# Minibinder substitutions against a bacterial DUF433 domain-containing protein

A loop arginine stands out in the binding site of this bacterial DUF433 domain-containing protein, a positive charge on a surface made mostly of nonpolar, aromatic and acidic residues. An 85-residue minibinder faces the site with its first two helices.

Target sequence: MTEQKLLEKITFDTQIFDGKPIVCGRRLAIEHILGMLAAGDTIETLLEAYPWLEREDVQACLVYKNN

Starting binder: SRQARNARLTARLHVAAARVLAERGGMSKKDANARFSDRFMEALEKASPDITPEEIKQEAIRAIKQIQPSISEEQIREAVSRVPP

Computed backbone of the complex, before any changes:
């Protein structure tokens, strides 16, 4: 999957977290995912907590942060 | 950092909440997760950026009770209290 296609997973909705970047249109900001990873927790806990979340969604958050 | 701690706690509370709602609340784990997330994440969105781990846990307890009032408060608090900050 290209970086451009991955970034399509990141959207903005003014009614959700004041328009902060969110994942797949859900009430989950990329900062939540990045913060958990920065704390040293695992992707497996993320995927269990958010069953709709895919590993590529997490990759999309990392790509977004680096751009 | 505070944001990293809160994000870790938030994710772990989703797991705990979905488990107790599914085991005690008569709904699928998928449905429990979706209902909990809608209420809980909206509450966190409206909360002060200085929200404490204890306050985050209280919002989780409130969301679980709103979804399934029949689950005893003791069971909810025990499930939530076991989640590390």
């Amino acid at each position: 999957m290209t970086e451009q296609k991955l970034l399509e997973k990141i959207t903005f909705d003014t009614q959700i977290f004041d328009g902060k970047p969110i994942v797949c249109g859900r009430r989950l900001a990329i900062e939540h995912i990045l913060g958990m990873l920065a704390a040293g927790d695992t992707i497996e806990t993320l995927l269990e907590a958010y069953p709709w979340l895919e590993r590529e969604d997490v990759q999309a958050c990392l790509v977004y942060k680096n751009n | 950092s505070r944001q990293a701690r809160n994000a870790r706690l938030t994710a772990r509370l989703h797991v705990a909440a979905a488990r107790v709602l599914a085991e005690r609340g008569g709904m699928s784990k998928k449905d429990a997760n979706a209902r909990f997330s809608d209420r809980f994440m909206e509450a966190l969105e409206k909360a002060s950026p200085d929200i404490t781990p204890e306050e985050i846990k209280q919002e989780a307890i409130r969301a679980i009770k709103q979804i399934q009032p029949s689950i005893s408060e003791e069971q909810i608090r025990e499930a939530v209290s076991r989640v590390p900050p």

All structures and binding outcomes here are computed, and none is measured. Each variant carries substitutions in the binder and is compared with the parent sequence, the best design up to that point.

## 1. R8N+E45Q

R8N+E45Q is predicted to be severely damaging. In the parent sequence, binder Arg8 on helix 1 lies against target Ala39 and forms a salt bridge with Asp41. Binder Glu45 on helix 2 pairs with target Arg27 and hydrogen bonds to the backbone of Phe17. The variant has no reliable modelled placement, plausibly because neutral amides cannot maintain either charge pair.

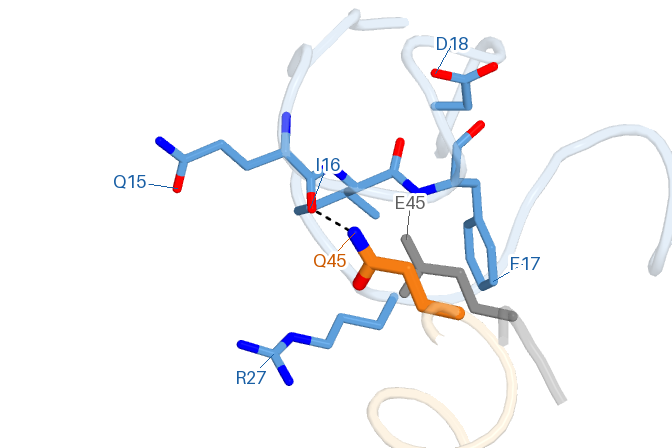
E45Q beside target Phe17 and Arg27, with the old side chain in gray, the new one in orange and target residues in blue. Here and below, any dashes link polar atoms that lie close in one sampled model; the text counts only contacts that most of the models share.

## 2. R8W+M41S

R8W+M41S scores far below the parent sequence, and its position on the target is uncertain. Tryptophan cannot replace the salt bridge to target Asp41, while serine is probably too short to cover target Arg27 and His32 as binder Met41 does. Either loss could be responsible.

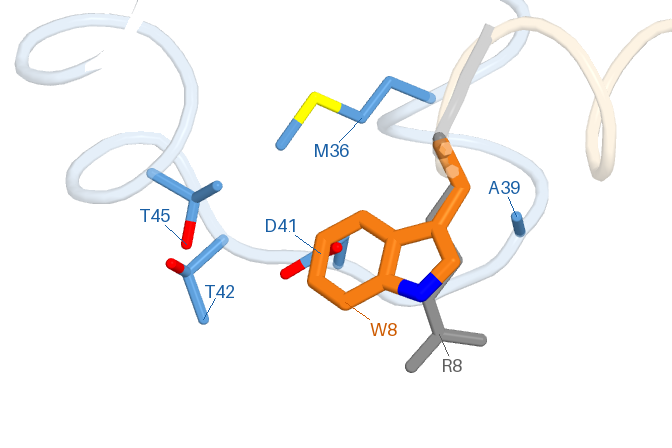
R8W, overlaid on the earlier design's pose, near target Met36, Ala39 and Asp41.

## 3. S37H

With S37H, predicted binding is improved. Binder Ser37 on helix 2 makes no consistent contact, whereas histidine hydrogen bonds to the backbone of target Arg27 and rests against Leu28 and Tyr50. Its ring seems to fill a gap, offering both a polar edge and a flat packing surface. Elsewhere, binder Ala11 gains contact with target Tyr50, and binder Glu42 loses contact with target Arg27. S37H is carried forward.

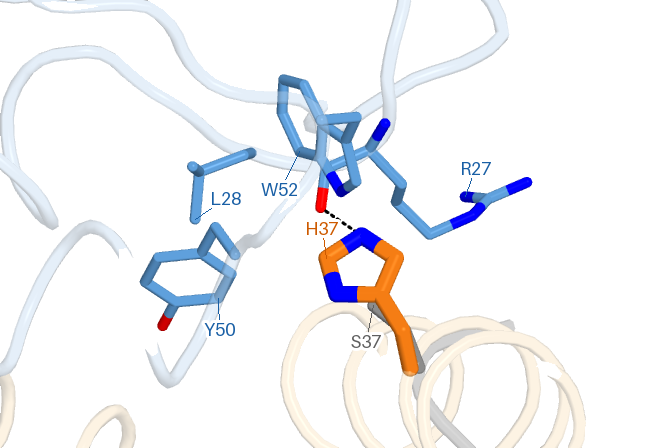
S37H with target Arg27, Leu28, Tyr50 and Trp52.

## 4. N33H+M41E

The N33H+M41E variant is predicted to bind much worse, and no dependable complex emerges. In the parent sequence, binder Asn33 on helix 2 hydrogen bonds to the backbone of target Ala49 and sits against Pro51, a geometry that histidine may not reproduce. Glutamate at binder position 41 could in principle attract target Arg27, but it also puts a charge where methionine supplies nonpolar packing. The two effects cannot be separated here.

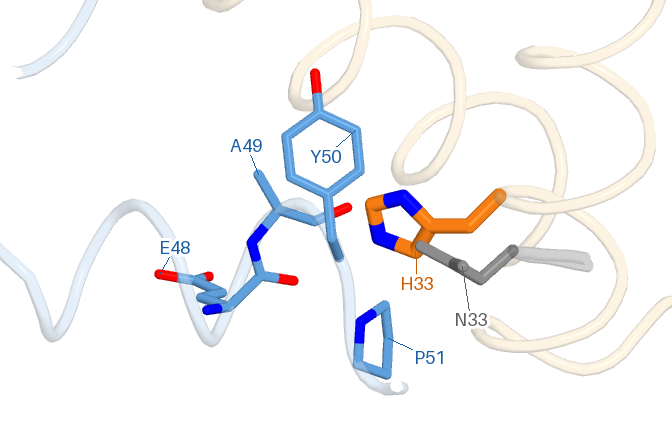
N33H beside target Ala49, Tyr50 and Pro51.

## 5. N33W

Predicted binding is sharply reduced by N33W, which leaves the binder without a well-defined placement. The small amide of binder Asn33 fits close to the backbone of target Ala49 and the ring of Pro51. A bulky indole probably cannot occupy that space and keep the hydrogen bond.

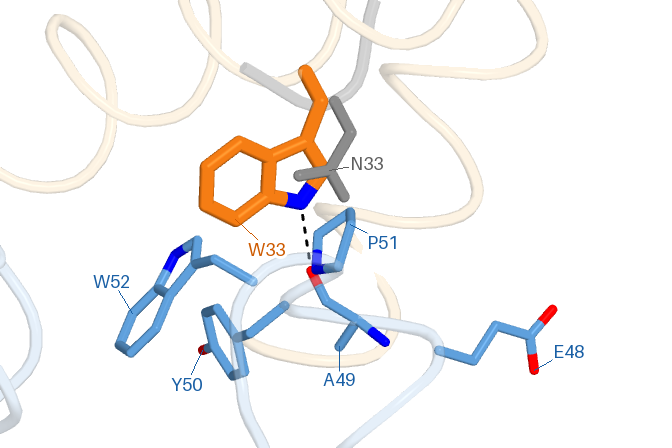
N33W next to the target stretch from Glu48 to Trp52.

## 6. A4L+E45R

A4L+E45R is predicted to be highly damaging, with no trustworthy bound arrangement. Binder Ala4 on helix 1 normally sits against target Gly35 and Ala39, and binder Glu45 meets target Ile16, Phe17 and Arg27. Reversing the charge likely turns attraction to that arginine into repulsion, although the larger leucine may also contribute.

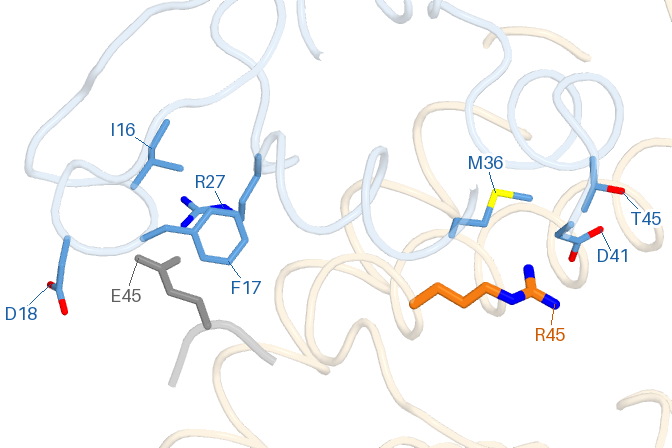
E45R, superimposed on the earlier design's pose, with target residues including Ile16, Phe17 and Arg27.

## 7. E45Q

E45Q alone scores far below the parent sequence and cannot be placed with confidence. Glutamine is about the size of glutamate and can still form hydrogen bonds, so the result points to the charge. A carboxylate appears necessary to pair with target Arg27 while holding the backbone of Phe17. This substitution could be enough to explain variant 1, leaving the cost of R8N unknown.

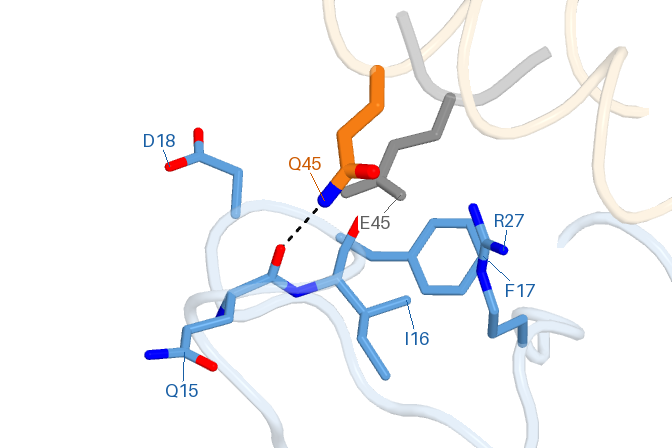
E45Q with target Ile16, Phe17, Asp18 and Arg27.

## 8. R12L

R12L is predicted to be advantageous. Binder Arg12 on helix 1 forms a salt bridge with target Asp41, whereas leucine only grazes that residue and Thr45. Binder Arg8 also loses a hydrogen bond to the backbone of target Ala39. These contacts do not explain the gain, though the bridge may be dispensable because binder Arg8 pairs with the same aspartate. R12L joins S37H in the parent sequence.

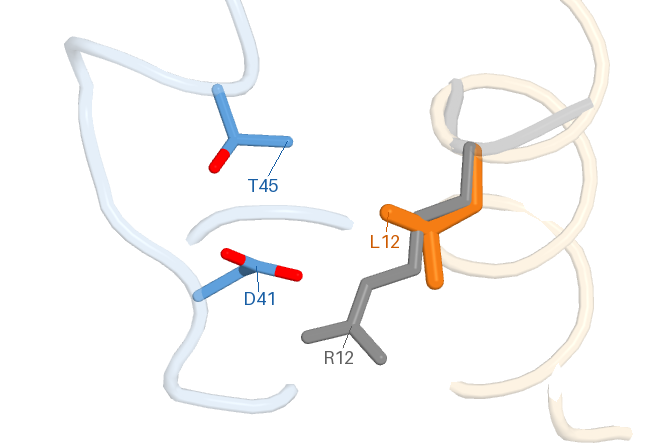
R12L near target Asp41 and Thr45.

## 9. E45N

E45N greatly reduces predicted binding. Asparagine, shorter than glutamate and uncharged, keeps no stable contact with target Ile16, Phe17 or Arg27. The binder also shifts: its Ala4 leaves target Ala39, and its His37 loses hold of target Leu28 and the Arg27 backbone. This suggests that binder Glu45 helps position the wider interface.

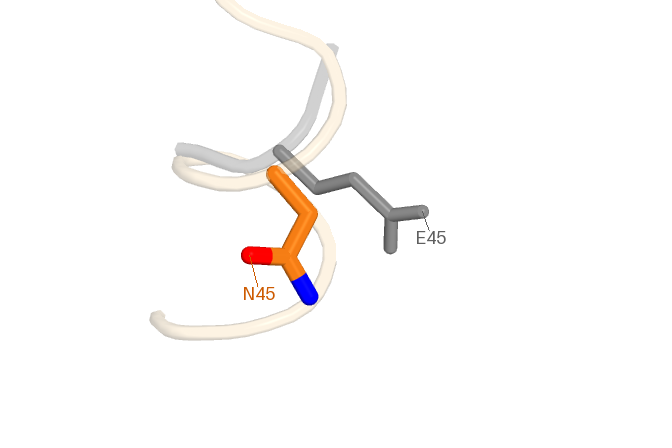
E45N, with the old binder laid onto the new pose and no target residue close enough to be drawn.

## 10. A11M

The A11M variant is predicted to bind far worse. Binder Ala11 on helix 1 nestles against target Met36 and Tyr50. Methionine keeps those neighbours and also reaches target Asp41, Thr45, Leu46 and Ala49, but binder His37 loses its packing with target Leu28. The added contacts may reflect crowding in a space that alanine already fills adequately.

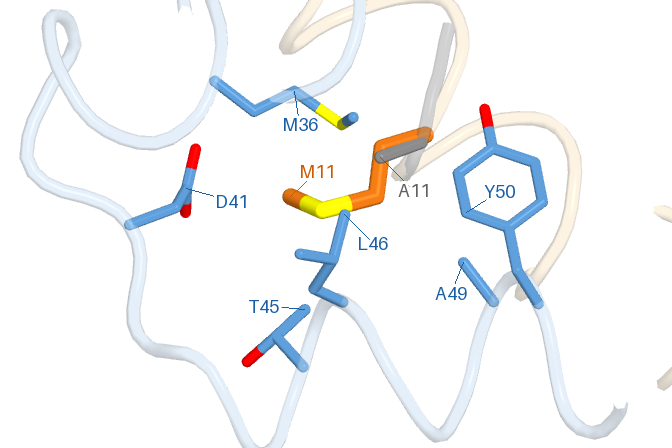
A11M among target Met36, Thr45, Leu46, Ala49 and Tyr50.

## 11. M41F+E45M

For M41F+E45M, predicted binding is strongly reduced and the bound position is unresolved. Phenylalanine puts a rigid ring where flexible binder Met41 lies along target Arg27 and His32, while E45M removes the carboxylate. Given the other results at position 45, the lost charge could suffice, so this says little about phenylalanine itself.

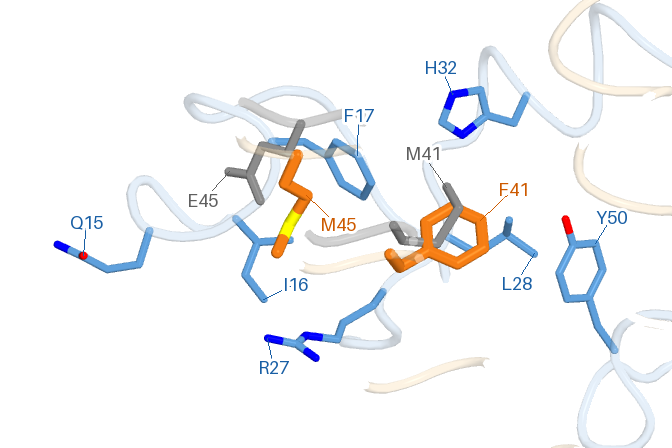
M41F+E45M with target Phe17, Arg27, Leu28 and His32.

## 12. A4Q+T10I

A4Q+T10I scores above the parent sequence. Binder Gln4 lies against target Gly35, Ala38 and Ala39, just as alanine does in the parent sequence. Further along helix 1, binder Thr10 only brushes target Tyr50, and isoleucine lightly touches both Tyr50 and His32. Fuller surface coverage or a steadier helix might help, but the contacts change too little to explain the gain or assign it to either substitution. Both are carried forward.

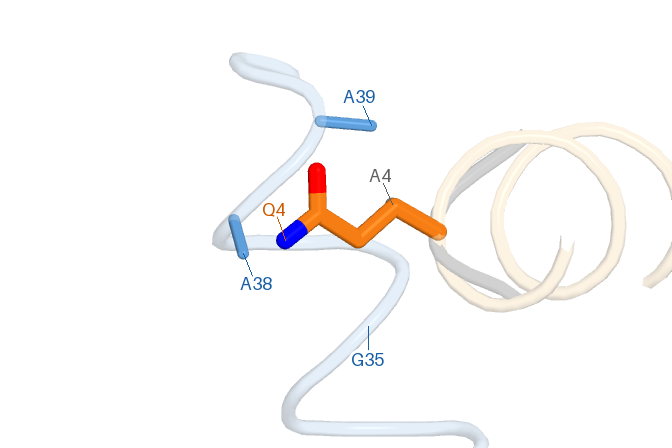
A4Q against target Gly35, Ala38 and Ala39.

## 13. A11I

A11I is predicted to be very damaging and yields no convincing complex. Isoleucine branches next to the backbone, adding bulk where binder Ala11 meets target Met36 and Tyr50. Together with A11M, this suggests that small size matters more here than added hydrophobicity.

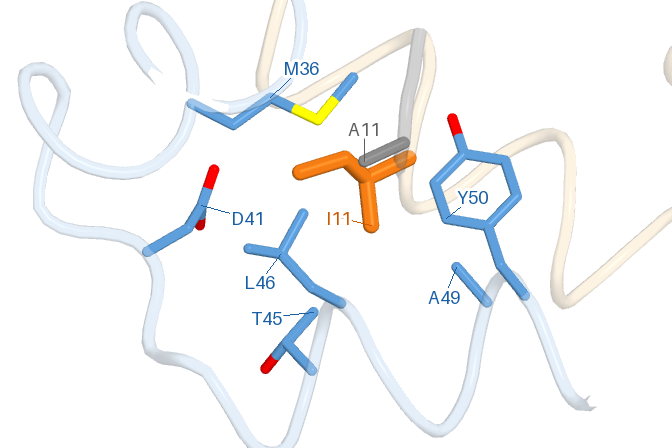
A11I with target Met36, Leu46, Ala49 and Tyr50.

## 14. Q4L

Q4L scores far below the parent sequence. Binder Gln4 spans target Gly35, Ala38 and Ala39, but leucine retains only the glycine contact. An unbranched chain with a polar tip may lie along this stretch of helix more easily than a forked, nonpolar one. The comparison favors glutamine over leucine without showing whether A4Q drives the gain in variant 12.

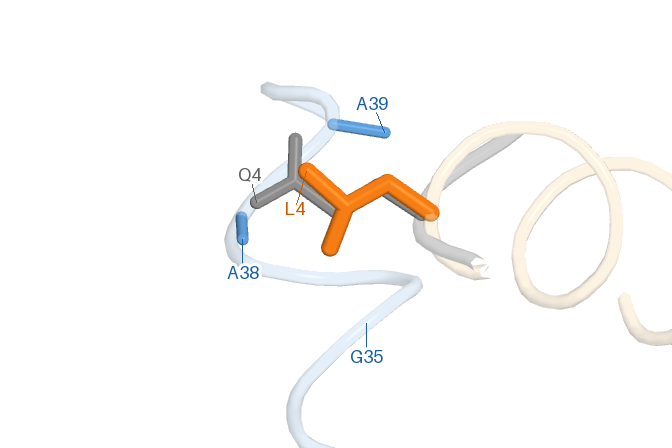
Q4L beside target Gly35, Ala38 and Ala39.

## 15. H14L

With H14L, the design is predicted to bind much worse, and its placement becomes unreliable. Binder His14 on helix 1 rests against target Ala49 and Tyr50. Leucine is comparable in size but lacks the flat, polar ring, which may be what suits the neighbouring tyrosine.

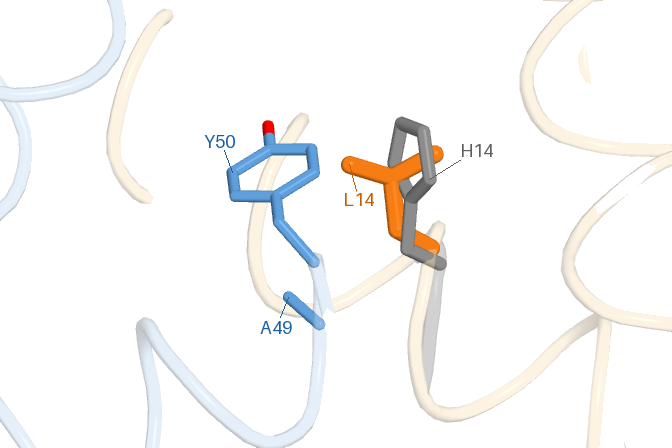
H14L, overlaid on the earlier design's pose, near target Ala49 and Tyr50.

## 16. H14W

H14W is predicted to be severely damaging, again without a well-defined complex. Tryptophan keeps an aromatic face but is probably too large for the space that binder His14 occupies beside target Ala49 and Tyr50. Aromatic character alone seems insufficient.

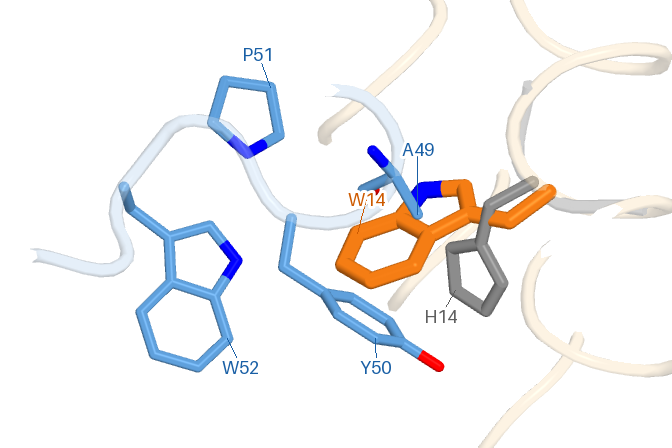
H14W, superimposed on the earlier design's pose, with target Ala49, Tyr50, Pro51 and Trp52.

## The resulting design

The best design is variant 12, which carries A4Q+T10I+R12L+S37H relative to the start. It is predicted to bind far better than the starting binder, and its interface is modelled with confidence.

Final sequence: SRQQRNARLIALLHVAAARVLAERGGMSKKDANARFHDRFMEALEKASPDITPEEIKQEAIRAIKQIQPSISEEQIREAVSRVPP

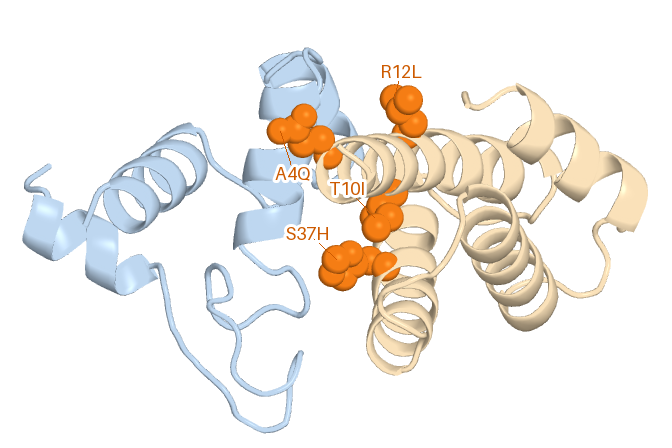
The final complex, with the target in pale blue, the binder in pale orange and the side chains that differ from the start as orange spheres.

## What this target wants from a binder

On binder helix 2, the predictions favor polar side chains that reach the target's backbone. Glu45 has the clearest support, engaging target Phe17 while pairing with Arg27. Binder His37 bonds to the target Arg27 backbone and packs against Leu28 and Tyr50, and compact binder Asn33 bonds to target Ala49. Binder Met41 adds flexible packing on target Arg27 and His32, although it is never substituted alone.

On binder helix 1, the predictions favor a close fit: small Ala11 against target Met36 and Tyr50, and the modest ring of His14 against target Ala49 and Tyr50. Binder Gln4 and Ile10 are favored as a pair, and leucine is preferred to arginine at position 12. Binder Arg8 keeps the salt bridge to target Asp41, and binder Ala7 and Val15 add packing, but their individual contributions are untested.

The predictions argue against removing the negative charge at binder position 45, adding bulk at 11, 14 or 33, and placing leucine at 4 or 14.